User: The target is the DUF1653 domain-containing protein from Pseudomonadota, possibly one domain of a longer chain: MSDAPPSPHPSAAPTALPSSHGAGDPLAPLPEAPPGRYRHYKGGEYEVRGVVRHSETLEPLVLYRPLYGDSGLWVRPHAMFFGSVEVDGRAVPRFARIGD
The starting binder is an antibody Fv, heavy chain then light chain: VH: QVQLQHSGGGLEQPGGSLRISCAASGFTFKYGAMSWVRQAPGKGLQWVSTIEGPEDEEHYADSVRGRFTVSRDTSKNMVYLQMNSLRVEDTALYYCVKNEGYLAFWGQGTLVTVSS VL: DIQMTQSPATLSVSPGETVTLSCRASQSIYAAVAWYRHKAGQAPMILVSGASNLQSGAPARFSGSGYGTEFTLTITSLQSEDFAVYYCLQFVGFPRTFGQGTKVEVK

Modelled complex:
Amino acid sequence: MSDAPPSPHPSAAPTALPSSHGAGDPLAPLPEAPPGRYRHYKGGEYEVRGVVRHSETLEPLVLYRPLYGDSGLWVRPHAMFFGSVEVDGRAVPRFARIGD
Amino acid sequence: QVQLQHSGGGLEQPGGSLRISCAASGFTFKYGAMSWVRQAPGKGLQWVSTIEGPEDEEHYADSVRGRFTVSRDTSKNMVYLQMNSLRVEDTALYYCVKNEGYLAFWGQGTLVTVSS
Amino acid sequence: DIQMTQSPATLSVSPGETVTLSCRASQSIYAAVAWYRHKAGQAPMILVSGASNLQSGAPARFSGSGYGTEFTLTITSLQSEDFAVYYCLQFVGFPRTFGQGTKVEVK
Repeated sequence: MSDAPPSPHPSAAPTALPSSHGAGDPLAPLPEAPPGRYRHYKGGEYEVRGVVRHSETLEPLVLYRPLYGDSGLWVRPHAMFFGSVEVDGRAVPRFARIGD
Repeated sequence: QVQLQHSGGGLEQPGGSLRISCAASGFTFKYGAMSWVRQAPGKGLQWVSTIEGPEDEEHYADSVRGRFTVSRDTSKNMVYLQMNSLRVEDTALYYCVKNEGYLAFWGQGTLVTVSS
Repeated sequence: DIQMTQSPATLSVSPGETVTLSCRASQSIYAAVAWYRHKAGQAPMILVSGASNLQSGAPARFSGSGYGTEFTLTITSLQSEDFAVYYCLQFVGFPRTFGQGTKVEVK
């Protein structure tokens, strides 16, 4: 039985698993995507789960799912997800955070 | 195997309208992204439009925005391009393309000619 | 918009030669580039995606490389069907943009 005290150093873990890159070649950190609920400019609502890296292109992708239907999880480029679209001559967020 | 069958091309006058269509098979169409790409005579490839994502986001080249509408009917495995207010410079061979991020599988194209 | 610039515009070569085509993006696109061969009278054929991933059905003589803004396509031992126009495409953003093309023609 593990009676050792909890590790007092949940400190800086490595940024990535060593087996996923070459030695001494760190990947750039993934950009932030605040978790929570978002509204798309067409009115649908979505849950953001985080950011992942595309295995071929290395592009950061937002991991998210519609709060309607049952299509499950999707990815969309991070820069696109947090970009703007033009609606009726005005720039609006493609996705706007609306809560937790 | 992915198959993309075109229909609906032809000749129109400037200011006219035309709808071109693409029937898809050999993949799960319901959530797949689809694009239109064109090549005008003597020119390179030009992306025209994409419909993608659970949102059915529509994306358009600036040269066609406000005149062309991309849509899909998942029950019929069809993608459409409605082309209004046609101009001579819209004359091109139009390809329907299934996306996998990049433009992966191409139909053989349908010719749209706009002339007075 | 992300501009894709190909060089050279035209390349005159003999069958059996090895050639390298270049594509430059106006901003980083990571490795989100694809390469196509387009022969007259046919639909474009995908050769490489993700900068370096040879597509099924593409001949093994094709290879790609690059990351960020600079990308290359290499054709070793050029065959008769390789005399065509080649396009690079970025697929990180909308609008999708092609390079203007490199025409590979027989010397």
Where does it sit?

Model: Mostly on target strands and the loops beside them. Heavy-chain CDR-H2 covers His40, Tyr46, Tyr64, Trp74, Arg76, Arg94 and Phe95. The light chain lies along target residues 56 to 60 and reaches Met80 on a helix. Numbering runs sequentially along each chain. All structures here, and every gain, loss or neutral effect, are computational estimates, not measurements. A mutant becomes the baseline only if it is predicted to stabilize the complex.

User: Start in CDR-H2, with heavy-chain D56N/E57H. What does that mutant do?

Model: It is predicted to strongly destabilize the complex. In the baseline, heavy-chain Glu57 pairs with target Arg94 in a salt bridge and hydrogen-bonds to His40. His57 keeps hydrogen bonds to both and adds packing on Met80, but the salt bridge is gone, probably because histidine lacks glutamate's negative charge. Residue 56 holds Lys42 through its backbone either way, while neighboring Glu55 loses its own backbone bond to Lys42. The two mutations aren't separated.

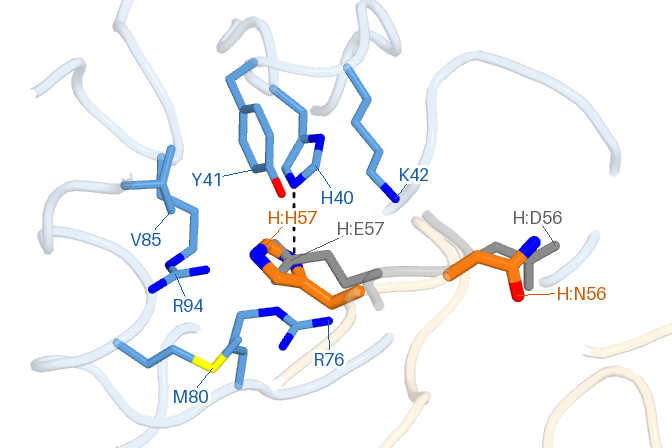
Heavy-chain E57H/D56N beside target His40, Lys42 and Arg94, with the old side chains gray, the new ones orange and the target blue. These views use one predicted model apiece and draw its polar contacts as dashes; some don't hold up in repeat predictions, and the text doesn't count them.

User: And heavy-chain E55D/E57N?

Model: This mutant is predicted to destabilize the complex. Glu55 is the hub of CDR-H2: it forms a salt bridge with target Arg76, hydrogen-bonds to Tyr64, and packs on His40, Tyr46, Tyr64 and Phe95. Asp55 keeps the salt bridge and the Tyr64 hydrogen bond but loses the packing on Tyr64 and the backbone bond to Lys42, perhaps because it is shorter. Asn57 has no charge to pair with Arg94. The binder also shifts, costing light-chain Tyr30 its contacts with Glu59 and Pro60, even as heavy-chain Glu58 gains a salt bridge with Lys42.

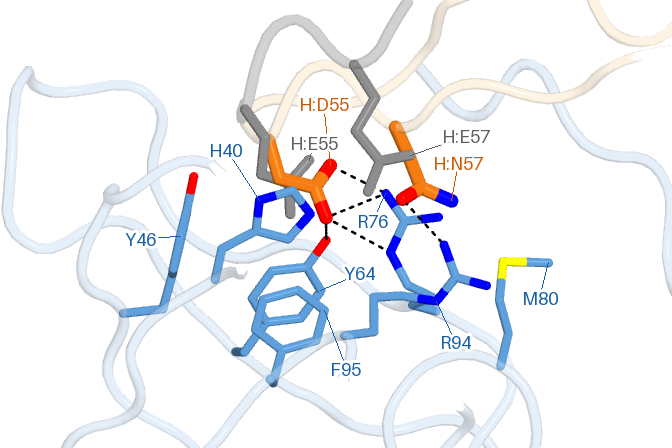
Heavy-chain E55D/E57N near target His40, Tyr64, Arg76 and Arg94.

User: What about heavy-chain G53E with light-chain F94L?

Model: The pair is predicted to destabilize the complex, though the contacts don't make the reason obvious. Glu53 gains packing on target Trp74 and a backbone hydrogen bond to Arg76, and Leu94 still rests on Met80 as Phe94 does. The one listed loss is the backbone bond from heavy-chain Glu55 to Lys42. Which mutation does the harm is unresolved.

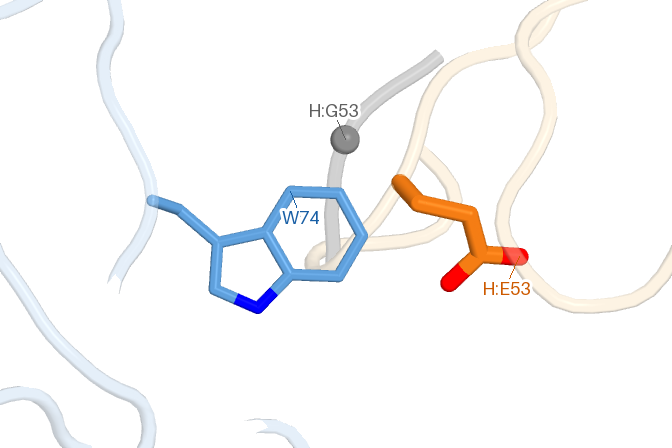
Heavy-chain G53E at target Trp74, with the old binder laid onto the new pose.

User: Next, heavy-chain E55F with light-chain Y30P/A32V?

Model: A large loss: the mutant is predicted to strongly destabilize the complex. The model doesn't settle on a trustworthy placement, so there are no new contacts to compare. A likely contributor is that phenylalanine can't replace the charge Glu55 offers Arg76. Light-chain Tyr30, which packs on Glu59 and Pro60, and Ala32, which packs on Thr57, change too, so the blame can't be assigned.

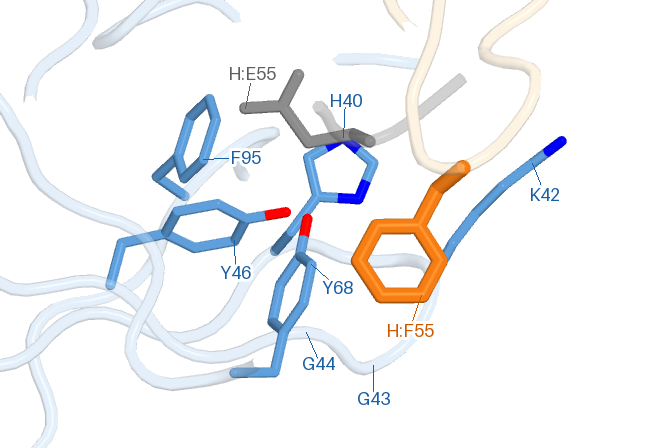
Heavy-chain E55F near target His40, Tyr46 and Phe95.

User: Heavy-chain P54G/E55P puts the proline one place later. How does it fare?

Model: It is predicted to destabilize the complex. Baseline Pro54 packs on target Pro66 and Trp74, and its backbone bonds to Tyr68. Gly54 has no side chain to pack and bonds to Tyr64 through its backbone instead. Pro55 still touches His40, Tyr46 and Phe95, but, being uncharged, it can't keep the salt bridge with Arg76. A new salt bridge between heavy-chain Glu58 and Lys42 evidently doesn't compensate.

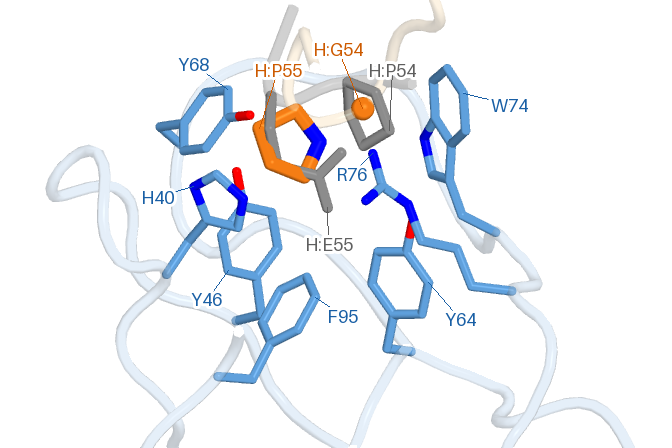
Heavy-chain E55P/P54G around target Tyr64, Tyr68, Trp74 and Arg76.

User: Heavy-chain Y31T/E55T?

Model: Strong destabilization is predicted for this mutant. Tyr31, in CDR-H1, packs on target Ser71 and Trp74; the smaller Thr31 leaves only a marginal contact with Trp74. Thr55 hydrogen-bonds to Arg76 but, without a charge, forms no salt bridge, and it also loses Tyr64 and the backbone bond to Lys42. Both positions weaken together, so their shares are unknown.

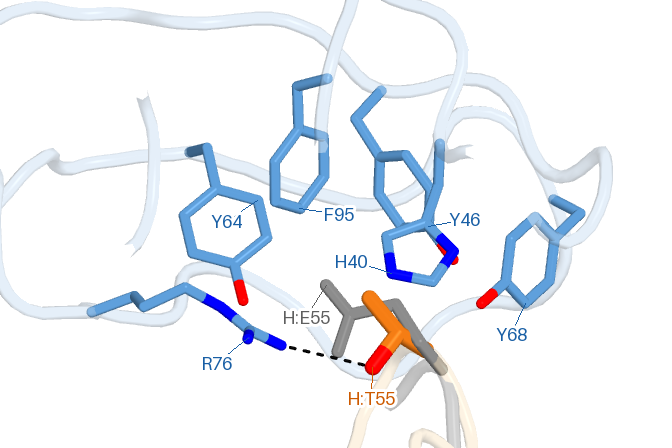
Heavy-chain E55T with target His40, Tyr64, Arg76 and Phe95.

User: What if heavy-chain E58I is combined with light-chain A32E?

Model: The predicted effect is roughly neutral, so the baseline stays. Heavy-chain Glu58 only grazes Lys42 to begin with, and Ile58 has no lasting contact. Light-chain Glu32 touches Thr57 less than Ala32 does. The binder shifts: heavy-chain His59 gains Met80 and light-chain Tyr30 gains Thr57, while Tyr30 gives up Glu59 and Pro60 and heavy-chain Glu57 stops packing on His40. Gains and losses may simply offset.

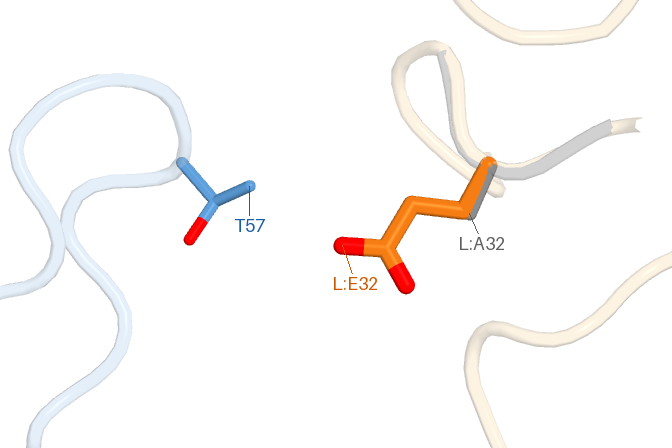
Light-chain A32E at target Thr57, with the old binder laid onto the new pose.

User: Heavy-chain D56W with light-chain N53H/V92A?

Model: This mutant is predicted to stabilize the complex and becomes the baseline. The listed contacts barely explain it. Trp56 keeps the backbone bond to target Lys42, with no side-chain contact recorded; His53 packs on Glu56 as Asn53 does; and Ala92 touches Glu59 more lightly than Val92, while light-chain Ala32 picks up packing there. The three mutations can't be ranked against each other.

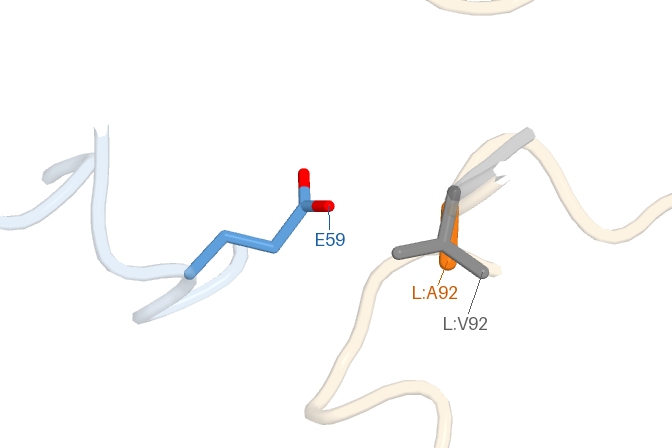
Light-chain V92A beside target Glu59.

User: On that baseline, heavy-chain Y31L with light-chain S49K?

Model: Again the complex is predicted to be stabilized, so both mutations are carried forward. Leu31 keeps the packing on target Trp74 but drops Ser71, a trade that may suit a hydrophobic side chain. Light-chain Lys49 sits at the edge of Glu56, where its positive charge is plausibly welcome, though no salt bridge appears yet. Either mutation could be responsible.

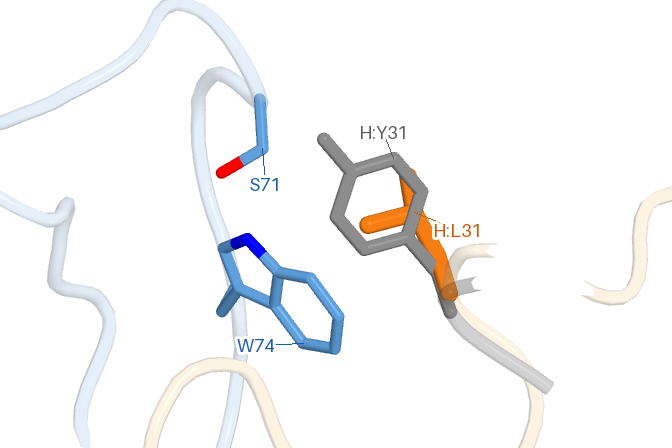
Heavy-chain Y31L near target Ser71 and Trp74.

User: Then heavy-chain L31I with light-chain Y30I/H53A?

Model: That mutant is predicted to destabilize the complex. Ile31 loses target Trp74, Ala53 loses Glu56, and Ile30 swaps Glu59 and Pro60 for Thr57. The binder shifts, and backbone bonds to Lys42 and Thr57 disappear. Ala53 is probably too small to reach Glu56, but the three mutations aren't tested apart.

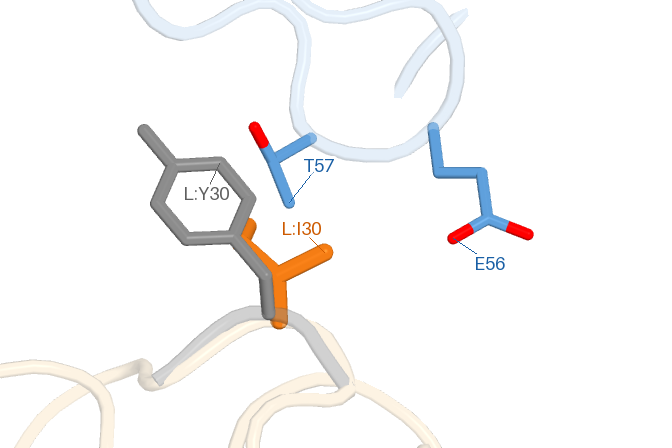
Light-chain Y30I near target Glu56 and Thr57, with the old binder laid onto the new pose.

User: Heavy-chain P54I with light-chain K49S?

Model: Strongly destabilizing, by prediction. In the current baseline Pro54 packs on target Tyr46, Tyr64, Pro66 and Trp74. Ile54 keeps all but Tyr64 and loses the backbone bond to Tyr68; Glu55's backbone bond to Lys42 goes as well. Proline's rigid backbone may help hold this loop in shape. Ser49 also removes the positive charge near Glu56, so the loss may be shared.

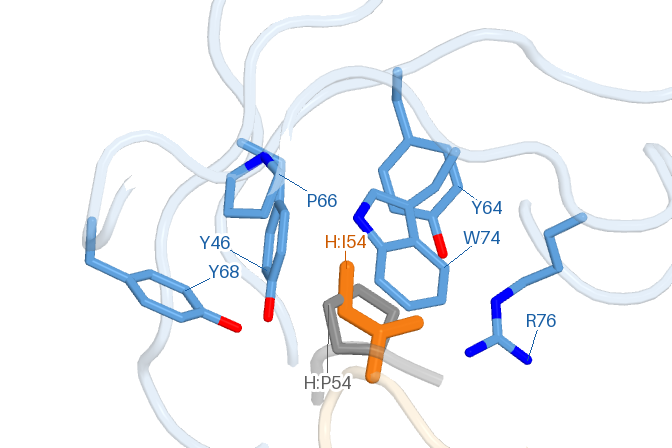
Heavy-chain P54I among target Tyr64, Pro66, Tyr68 and Trp74.

User: Does heavy-chain L31F/P54L behave differently?

Model: No, it too is predicted to strongly destabilize the complex, although most contacts survive. Phe31 packs on target Trp74 and regains Ser71, and Leu54 retains every listed contact of Pro54, including the backbone bond to Tyr68. Only Glu55's backbone bond to Lys42 is lost. That seems a thin explanation for so large a drop; loss of proline's rigidity is possible but unproven.

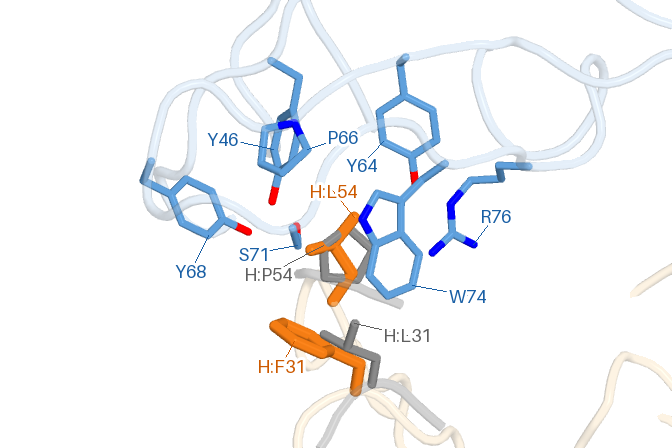
Heavy-chain P54L/L31F around target Tyr64, Pro66, Ser71 and Trp74.

User: Heavy-chain L31F/P54D with light-chain Y30H?

Model: The complex is predicted to be strongly destabilized. Asp54 gains a salt bridge with target Arg76 and a hydrogen bond to Tyr64, but loses Tyr46, Pro66 and the backbone bond to Tyr68. Glu55 is disturbed too, trading its Tyr64 hydrogen bond for one to Tyr46. Perhaps a second acid competes with Glu55 for Arg76. Light-chain His30 keeps Tyr30's contacts, and Phe31 still packs on Trp74.

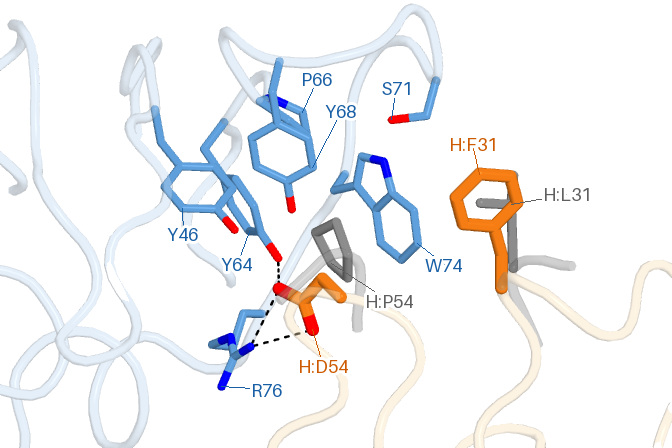
Heavy-chain P54D/L31F near target Tyr64, Pro66, Trp74 and Arg76.

User: Heavy-chain G32A with light-chain G50S?

Model: This mutant is predicted to stabilize the complex and replaces the baseline. Light-chain Gly50 merely grazes target Glu56 and Thr57; Ser50 packs on both and hydrogen-bonds to Glu56, and Lys49 now forms a salt bridge with Glu56. Serine's polar side chain offers what glycine lacks. Heavy-chain Ala32 has no steady contact before or after, but its contribution isn't isolated.

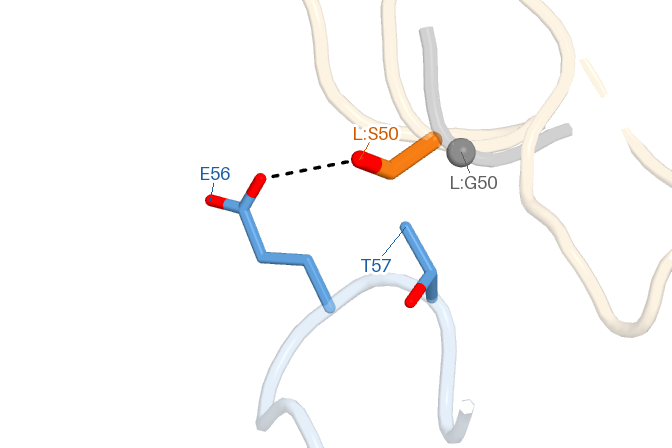
Light-chain G50S at target Glu56 and Thr57.

User: And heavy-chain P54I/H59Y on top of that?

Model: It is predicted to strongly destabilize the complex, so the baseline holds. Ile54 again loses target Tyr64 and the backbone bond to Tyr68, and Glu55 again loses its backbone bond to Lys42. Tyr59 gains packing on Met80, which doesn't rescue the mutant. P54I now accompanies two large losses with different partners, which makes it the likelier culprit.

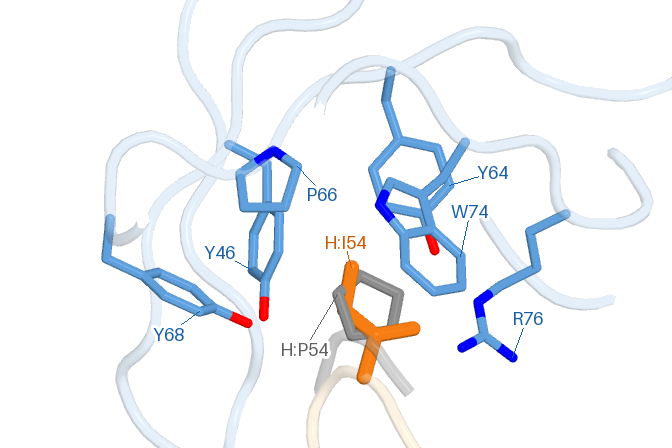
Heavy-chain P54I near target Tyr64, Pro66, Tyr68 and Trp74.

User: Which design ends up best?

Model: The G32A/G50S mutant, which is predicted to be far more stable in complex than the start. It carries heavy-chain Y31L/G32A/D56W and light-chain S49K/G50S/N53H/V92A: VH: QVQLQHSGGGLEQPGGSLRISCAASGFTFKLAAMSWVRQAPGKGLQWVSTIEGPEWEEHYADSVRGRFTVSRDTSKNMVYLQMNSLRVEDTALYYCVKNEGYLAFWGQGTLVTVSS VL: DIQMTQSPATLSVSPGETVTLSCRASQSIYAAVAWYRHKAGQAPMILVKSASHLQSGAPARFSGSGYGTEFTLTITSLQSEDFAVYYCLQFAGFPRTFGQGTKVEVK

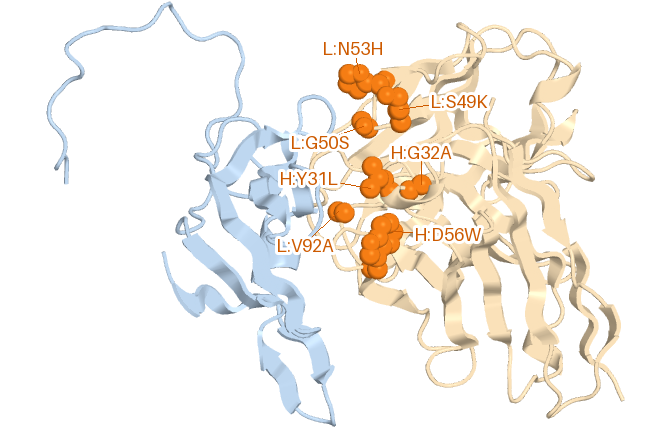
The whole final complex, target pale blue and binder pale orange, with side chains that differ from the start as orange spheres.

User: So what does this target want from a binder?

Model: The predictions favor an acidic, well-shaped CDR-H2. At heavy-chain 55, keep glutamate: it pairs with target Arg76 and packs among His40, Tyr46, Tyr64 and Phe95, and every mutant with Asp, Phe, Pro or Thr there loses ground, always alongside another mutation. At 57, an acid suits Arg94; His and Asn both appear in losing mutants. At 54, keep proline. Gly, Ile, Leu and Asp all accompany losses, even when packing or a new salt bridge looks favorable.

At heavy-chain 31, the predictions favor leucine against Trp74. Thr and Ile lose most or all of that contact, while Phe keeps it but is tried only alongside changes at Pro54, so it remains unjudged. Trp56 belongs to a stabilizing mutant, for reasons the contacts don't show.

On the light chain, target Glu56 favors a positive or hydrogen-bonding neighbor: Lys49 and Ser50, with His53 packing nearby. Tyr30 is worth keeping against Glu59 and Pro60, though its replacements are never tested alone. Avoid removing charge opposite the arginines, and don't trust a gained contact by itself: several losing mutants have one.